A nanobody against ATP phosphoribosyltransferase

The starting design was a nanobody (VHH) modeled against ATP phosphoribosyltransferase from Lactobacillaceae, with all three CDRs and part of its framework at the interface. All structures and effects on binding described here were computed, and none was measured in an experiment.

Target sequence, possibly one domain of the enzyme: ILVNIESYKKCSSAISLQGREKSVRKSSIRANYALPAVGAALGVDNLMDLSRSREDDQPVTFVLAKGRVADAVLPILKQAGVDVSSLDDRQRRLIFQSDNKQLAFILVKSQDVVKYLDRGIGDVGIVGSDVLAELDQFTHYNMLDLKTGQAKFILASLPTWNMSRTDRKKIATKYPQVTKRYFEAKGEDVEMIKLEGSVELAPLTGLADAIVDLTETGRTLAENHLQIFEDISTISTRLVVTPNALRRHEEVIKQLLQSLQTQLVKGEKYDN

Starting nanobody: EVQLVESGGGLVQAGGSLRLSCVASGITDELDFLAWYRQPPGNERDWVATIFFRRIAYADSVKGRFTVSRDNAKNTLYLQMNSLEPEDTATYYCWDFDNEIWGQGTLVTVSS

The two are predicted to dock like this:
């Protein structure tokens, strides 16, 4: 059984802003696993059989960002053999168990996924890397890119904006930590204005000179008469794991990652 | 419909103890998905402790001093608070994760 060493390395806050200036990206998170030929049917039953010998008698607990992230990832988990059938009729519920009660699922707001992992309630987190990038510290392992929820951070403003002015820029954003790191890497000091939402309105109303925000296609920006001035970074939905879960459930988590990697490769070939 | 009613708050001297109760009506299963939060005067609500299935987790500021327990027969979650400090002064709330509802709160005042 092979383990992808790069997937096992800590994804810590010690991965510093200094790494950005080297222009060398870390190795791809696409793991090179020596996978068995068979994927989906092994995953669910084998995962739960291995975990049944654990003394804590606690289900392996997934914490998923609710809404679009969960909607996109649940089919991927299903194809990988994870029993997600209890989430087929969610109604207003946020907590679910698999039929054999060896797995649990919690749907939470994106910004809360890491909190539930930090509190020791969850074992596996499913969350956008925009949330991870906004954290000051992150002590869990970023194990897999699920290839969904793709977007990018961008710098945008009115087409008439003069980005080259020497005046201190006012930047409105929902993501002050991402914004701060971006401008610090450029050697630029900016005034940040944190907004909870409707960031696109800031240049239009004069609240800020420009924004740092997420975009998928640029359509919302264009509809608000905004232009992209710089692409900052890309984001996608990530699977993260706590150190405790790796210690307690190592074989279960390895099998899950292998099954997911197999399904993600199959999806790429068929979509051609 | 799920309702949460906290009780047991009051005035206590520093170093003292107090037990809070959260009666959860409308929950027909085990009390597996509840939490305690607190709101100090003039501040936002802070997480205190969570019960999630068999896991009980505590905020660092209360570990070793506070203990969560439950009595499913009475549909009641408890928070035993020992070695109380003035900074523990707050309105304490019960939270139901699955239904996203709060209780009305119970005030705890710790005097020096």
């Amino acid at each position: 059984i092979l383990v992808n060493i790069e997937s096992y390395k800590k994804c810590s806050s010690a991965i510093s802003l200094q790494g950005r200036e080297k222009s060398v990206r870390k190795s791809s998170i696409r793991a090179n696993y020596a996978l068995p030929a068979v994927g989906a049917a092994l995953g669910v039953d084998n995962l739960m059989d291995l975990s049944r010998s654990r003394e804590d008698d606690q289900p392996v607990t997934f914490v998923l960002a609710k809404g679009r992230v969960a909607d996109a990832v649940l089919p991927i988990l299903k194809q990988a053999g994870v029993d997600v059938s209890s989430l087929d009729d969610r109604q207003r519920r946020l907590i679910f168990q698999s039929d054999n009660k060896q797995l649990a699922f919690i749907l939470v707001k994106s910004q809360d996924v890491v909190k539930y992992l930090d509190r020791g309630i969850g074992d596996v987190g499913i969350v956008g890397s925009d949330v991870l990038a906004e954290l000051d510290q992150f002590t869990h392992y970023n194990m897999l890119d699920l290839k969904t929820g793709q977007a990018k951070f961008i710098l945008a403003s009115l087409p008439t904006w003069n980005m080259s002015r020497t005046d201190r820029k006012k930047i409105a954003t929902k993501y002050p930590q991402v914004t701060k790191r971006y401008f610090e890497a450029k050697g630029e000091d900016v005034e940040m204005i944190k907004l909870e939402g409707s960031v696109e309105l800031a240049p239009l109303t004069g609240l800020a000179d420009a924004i740092v925000d997420l975009t998928e296609t640029g359509r919302t920006l264009a509809e608000n008469h905004l232009q992209i001035f710089e692409d900052i970074s890309t984001i996608s939905t990530r699977l993260v794991v706590t150190p405790n879960a790796l210690r307690r459930h190592e074989e279960v988590i390895k099998q899950l990652l292998q099954s997911l990697q197999t399904q993600l490769v199959k999806g790429e070939k068929y979509d051609n | 419909e799920v309702q949460l009613v906290e009780s047991g708050g009051g005035l206590v001297q520093a170093g003292g103890s107090l037990r809070l109760s959260c009666v959860a009506s409308g929950i027909t299963d085990e009390l597996d998905f509840l939490a305690w939060y607190r709101q100090p005067p003039g501040n936002e609500r802070d997480w205190v402790a969570t019960i999630f299935f068999r896991r009980i987790a505590y905020a660092d500021s209360v570990k070793g001093r506070f203990t969560v327990s439950r009595d499913n027969a009475k549909n009641t979650l408890y928070l035993q608070m020992n070695s109380l400090e003035p900074e523990d002064t707050a309105t304490y709330y019960c939270w139901d994760f699955d239904n996203e509802i709060w209780g009305q709160g119970t005030l705890v005042t710790v005097s020096s």

Residues are numbered sequentially along each chain, without an antibody numbering scheme. The nanobody's F33, F52 and F97 gathered around target I95, part of a largely nonpolar surface that included I106, Y116 and I121. Binder R55 formed a salt bridge with target D123, and binder D98 hydrogen-bonded to the target backbone at L94 and I95. The binder's E100 paired with target K66, while its framework W47 rested against target R119.

1. The first mutant carried D98E in CDR3, lengthening the aspartate that bonded to the backbone of target L94 and I95. Predicted affinity was lower than for the starting design, which remained the baseline. The glutamate still touched I95, but the pose shifted, and both the backbone bonds and the salt bridge from binder E100 to target K66 disappeared. In this setting the extra methylene probably put the carboxylate out of register.

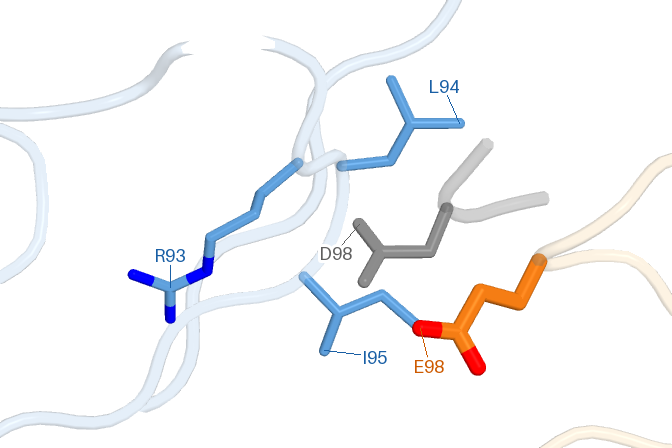
D98E beside target R93, L94 and I95, with the old side chain gray, the new one orange and target residues blue. Dashes in these pictures mark polar contacts in a single prediction; the description keeps to bonds found in a majority of the models.

2. F52G removed a CDR2 ring that lay against target T61, I95, I106 and I121, at a residue whose backbone bonded to target Q58. The mutant had lower predicted affinity. It could not be placed reliably on the target, plausibly because glycine left a nonpolar gap and loosened the loop.

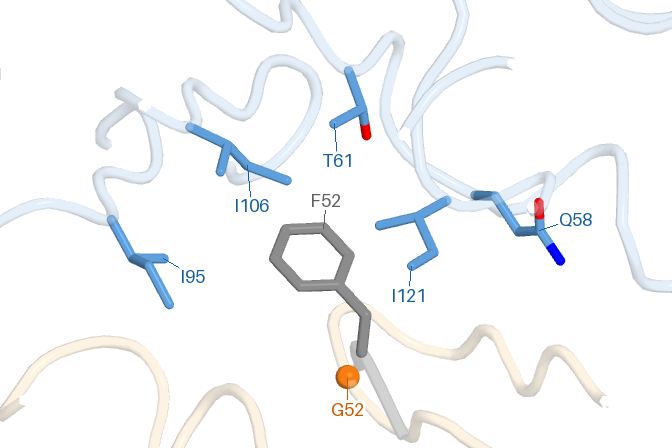
F52G with target Q58, T61, I95, I106 and I121.

3. R54T was combined with D98E. In CDR2, R54 had touched target D57 and made a backbone hydrogen bond to Q58, while D98 held the backbone of target L94 and I95. Predicted affinity was far higher, and the double mutant became the baseline. T54 only grazed Q58, but E98 now kept the backbone bonds and lay along target R93, L94 and I95. Binder F33 reached target Y116 and I121, and framework Y37 bonded to target R119, although binder F53 left target P59 and binder E100 left target K66 and L94. Since D98E alone had been unfavorable, the smaller residue at 54 may have let the nanobody settle differently, but R54T was never examined by itself.

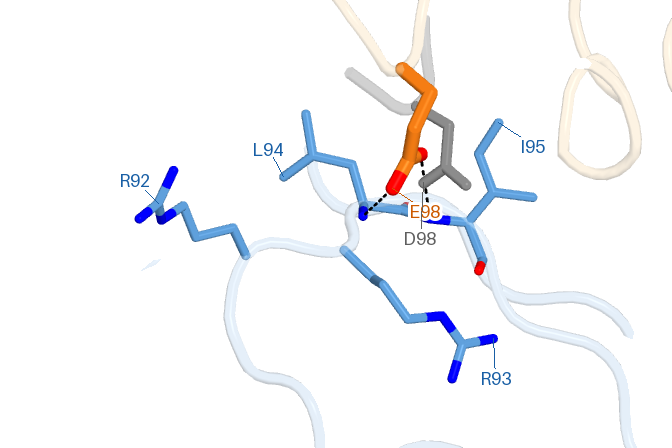
D98E with target R92, R93, L94 and I95.

4. D32K reversed the charge of a CDR1 residue that had no persistent contact with the target. This gave higher predicted affinity and was carried forward. The lysine leaned on target I95, while binder E98 lost contact with target R93 and binder R55 lost a bond to the backbone of target P59. The lysine's methylene chain may have extended the nonpolar cover over I95.

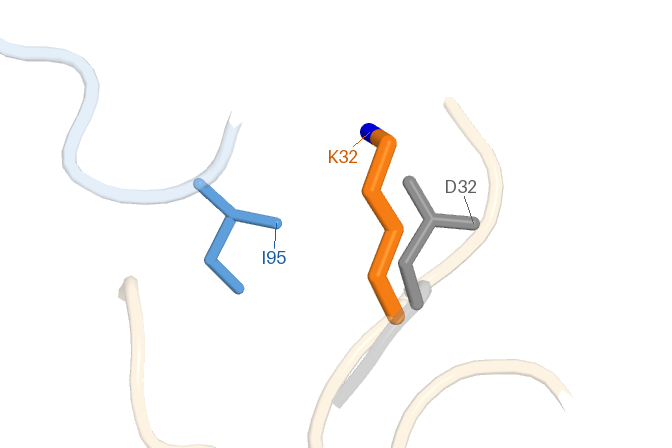
D32K next to target I95.

5. R55M and F97V were made together. In CDR2, R55 had paired with target D123 and bonded to the backbone of G120 and I121; in CDR3, F97 had contacted target L94, I95, I106, V108 and Y116. Predicted affinity was far lower, and no dependable pose emerged. Lost polar bonds, reduced nonpolar bulk or both could have been responsible.

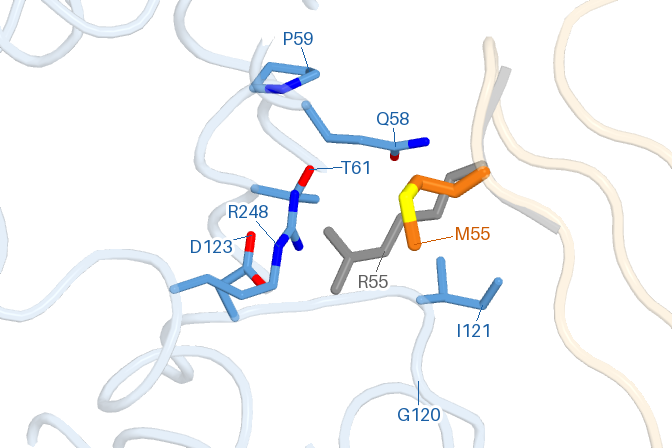
R55M, overlaid on the baseline pose, with target Q58, P59, T61, G120, I121, D123 and R248.

6. Two CDR3 substitutions, W95L and E98L, replaced a tryptophan that just brushed target Y116 and the glutamate bonded to target L94 and I95. The result was far lower predicted affinity, with the binding geometry left uncertain. Leucine's side chain cannot accept hydrogen bonds, which offered a likely explanation, though W95L may also have contributed.

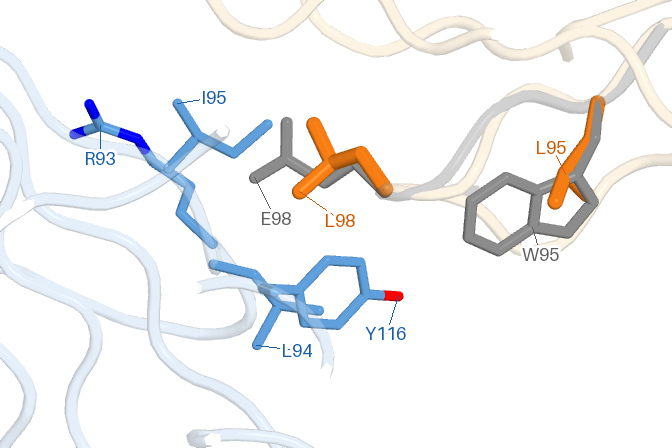
E98L and W95L, overlaid on the baseline pose, with target R93, L94, I95 and Y116.

7. F33Y added a hydroxyl to the CDR1 ring that sat among target I95, I106, Y116 and I121. Predicted affinity came out far lower. Modeling found no convincing placement, perhaps because this nonpolar site offered the hydroxyl neither room nor a partner.

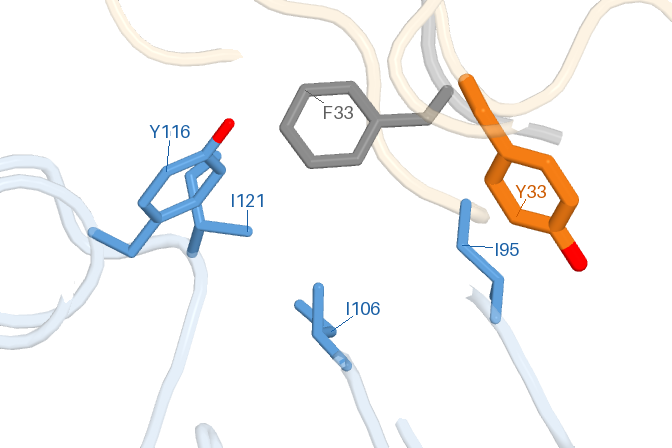
F33Y with target I95, I106, Y116 and I121.

8. F33H put a smaller, more polar ring among the same target residues. This mutant also had far lower predicted affinity than the baseline. Histidine retained only I95. Binder F53 and T54 gained contacts, while binder K32, F52 and F97 lost some. Burying polar nitrogens without partners was probably costly.

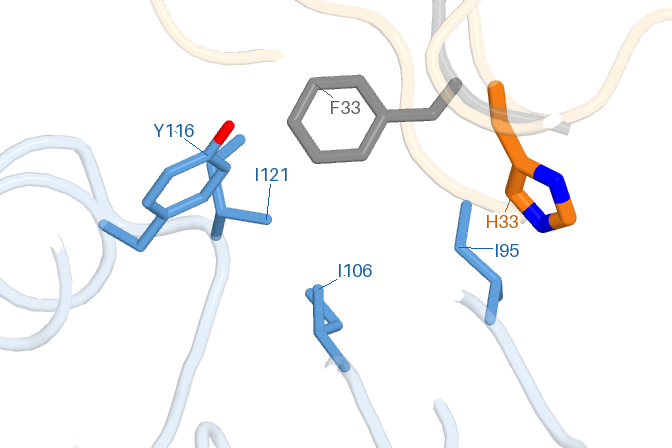
F33H with target I95, I106, Y116 and I121.

9. F33E exchanged the same phenylalanine for a flexible acid, and predicted affinity was lower. Glutamate scarcely reached target I95 and Y116, and binder K32 came near the like charge of target R93. A carboxylate seemed poorly suited to a surface lined with isoleucines.

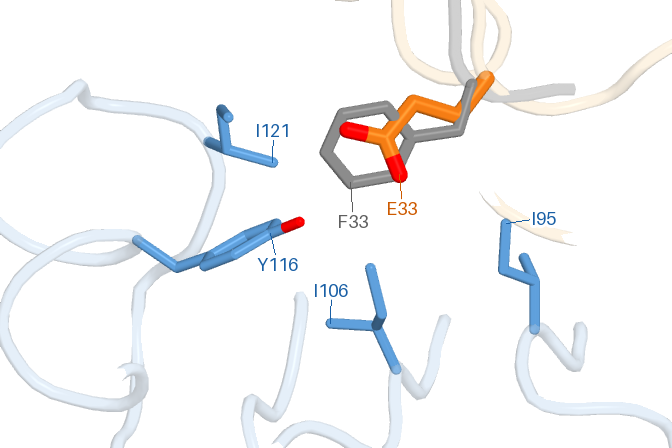
F33E with target I95, I106, Y116 and I121.

10. F33M placed a flexible thioether where the ring had met target I95, I106, Y116 and I121. Predicted affinity was higher, and M33 joined the baseline. Methionine kept all of these neighbors except I121, so the contacts alone did not explain the gain. A side chain that stayed nonpolar but could bend may have fitted with less strain.

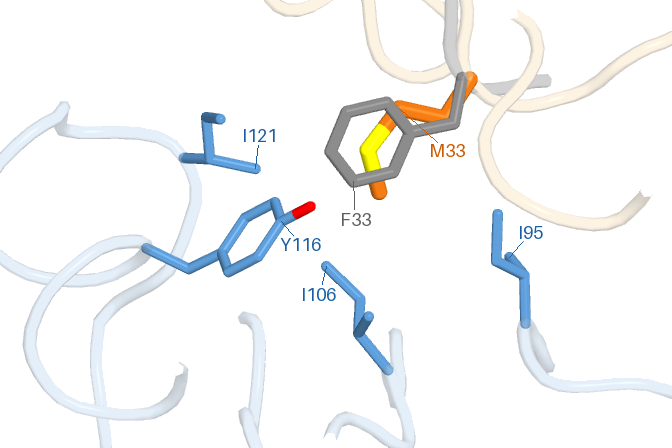
F33M with target I95, I106, Y116 and I121.

11. F97D substituted a short acid for the CDR3 ring that spanned target L94, I95, I106, V108 and Y116. Lower predicted affinity followed. The aspartate hydrogen-bonded to Y116, and binder R55 bonded to the backbone of target P59, but these gains apparently did not repay the loss of broad nonpolar contact.

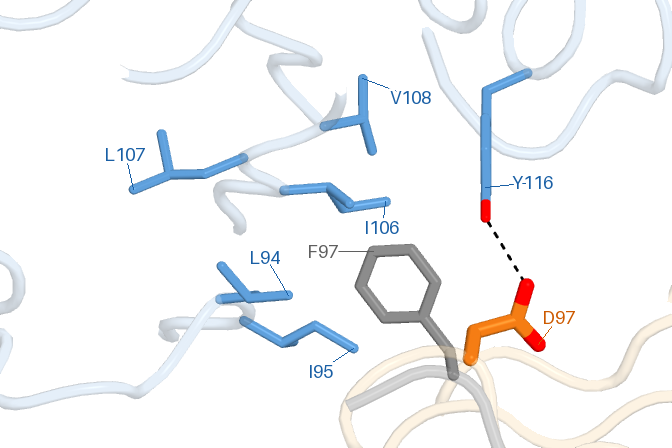
F97D with target L94, I95, I106, L107, V108 and Y116.

12. T54H was paired with E98L. In the baseline, T54 hydrogen-bonded to target Q58, and E98 to the backbone of target L94 and I95. The pair gave far lower predicted affinity and no trustworthy pose. Sharing E98L with mutant 6 cast suspicion on the missing carboxylate, although neither mutant isolated it.

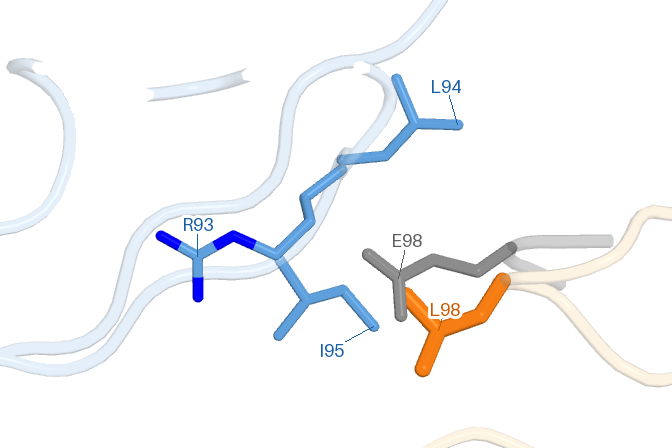
E98L, overlaid on the baseline pose, with target R93, L94 and I95.

13. E98M alone replaced that backbone-bonded glutamate with an uncharged side chain of similar length. Predicted affinity was far lower. Methionine touched target I95 without the hydrogen bonds, and the nanobody shifted. CDR2 picked up contacts with target Q58, P59 and R119, but binder K32 and F53 left I95, and binder Y37 lost its bond to R119. The carboxylate thus appeared to help fix the orientation of the whole nanobody.

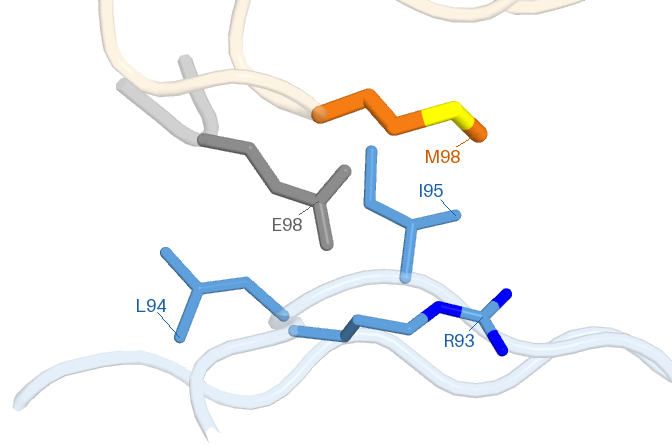
E98M with target R93, L94 and I95.

14. T54D introduced an acid at the CDR2 position that bonded to target Q58. Predicted affinity was essentially unchanged, and the baseline kept threonine. Aspartate made only glancing contact with Q58, suggesting that the hydrogen bond contributed little.

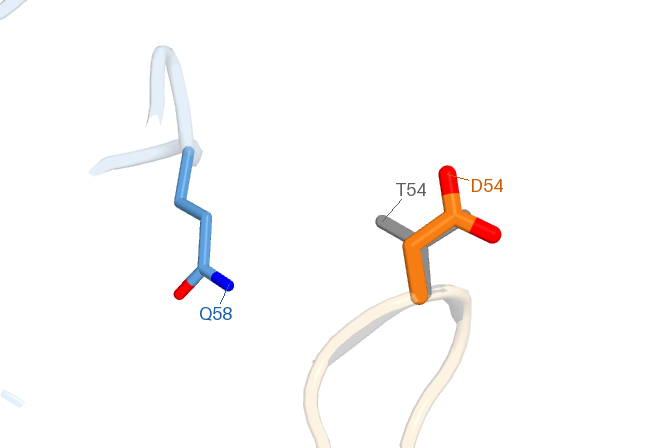
T54D next to target Q58.

15. R55L replaced the arginine that lay against target Q58 and I121, bonded to the backbone of G120 and I121, and paired with D123 close to the positive R248. For this mutant, predicted affinity was far lower and the pose unresolved. The arginine's polar network probably outweighed any repulsion from target R248, and leucine could not reproduce it.

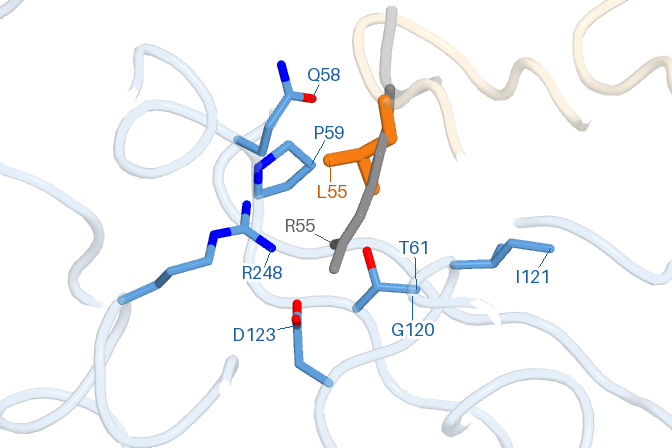
R55L, overlaid on the baseline pose, with target Q58, P59, T61, G120, I121, D123 and R248.

16. T50Y enlarged a CDR2 residue that touched target I121. Predicted affinity proved far lower, even though tyrosine kept I121, reached target Y116 and R119, and hydrogen-bonded to R119. The contacts did not account for this result; crowding by the large ring was one possibility.

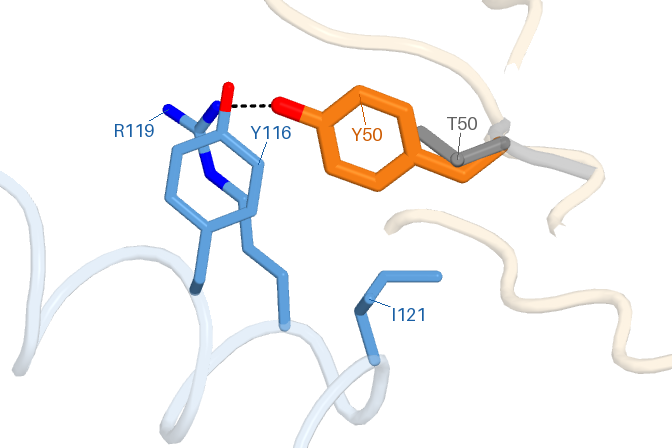
T50Y with target Y116, R119 and I121.

17. A57G in CDR2 and W95V in CDR3 trimmed two marginal side chains: A57 had skimmed target R119, G120 and I121, and W95 had brushed target Y116. Together they gave lower predicted affinity. Glycine remained lightly against R119 and I121, and valine made no lasting contact. Such small contact changes explained little, and either substitution may have weakened support for the binding loops.

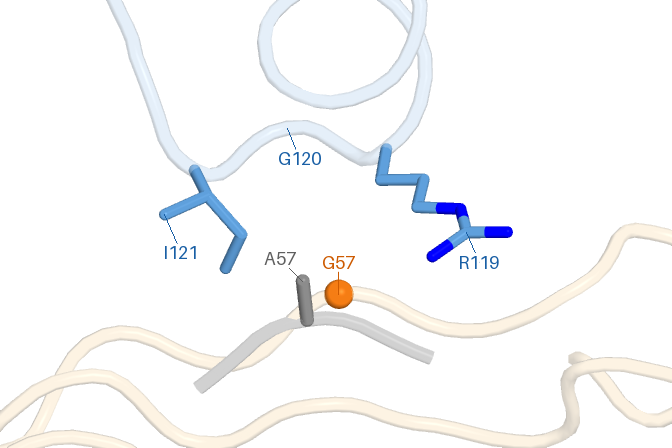
A57G with target R119, G120 and I121.

The best design overall was mutant 10, which carried D32K, F33M, R54T and D98E. Its predicted affinity was far higher than that of the starting nanobody, and its interface was modeled with confidence.

Final nanobody: EVQLVESGGGLVQAGGSLRLSCVASGITDELKMLAWYRQPPGNERDWVATIFFTRIAYADSVKGRFTVSRDNAKNTLYLQMNSLEPEDTATYYCWDFENEIWGQGTLVTVSS

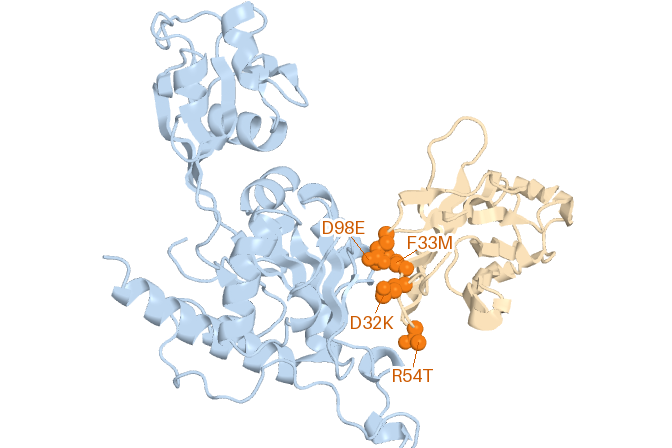
The final complex, with the target pale blue, the nanobody pale orange and side chains that differ from the start as orange spheres.

For this target, the predictions favored a nonpolar center held by polar anchors. The center consisted of binder F52, F97 and M33, covering the target surface around I95, I106, Y116 and I121, with binder K32 adding contact at I95. Position 33 did best with methionine, followed by phenylalanine. The anchors were an arginine at binder position 55, facing target D123 and the backbone of G120 and I121, and a carboxylate at 98, facing the backbone of target L94 and I95. Glutamate at 98 was favored only in company with the change at 54, where threonine and aspartate served about equally.

The predictions disfavored polar groups at binder position 33, glycine at 52, an acid at 97, nonpolar replacements for either anchor, a bulky tyrosine at 50, and trimming 57 and 95 together. Keeping nonpolar side chains over the target's isoleucines and hydrogen-bonding groups against its exposed backbone appeared to matter more than adding contacts.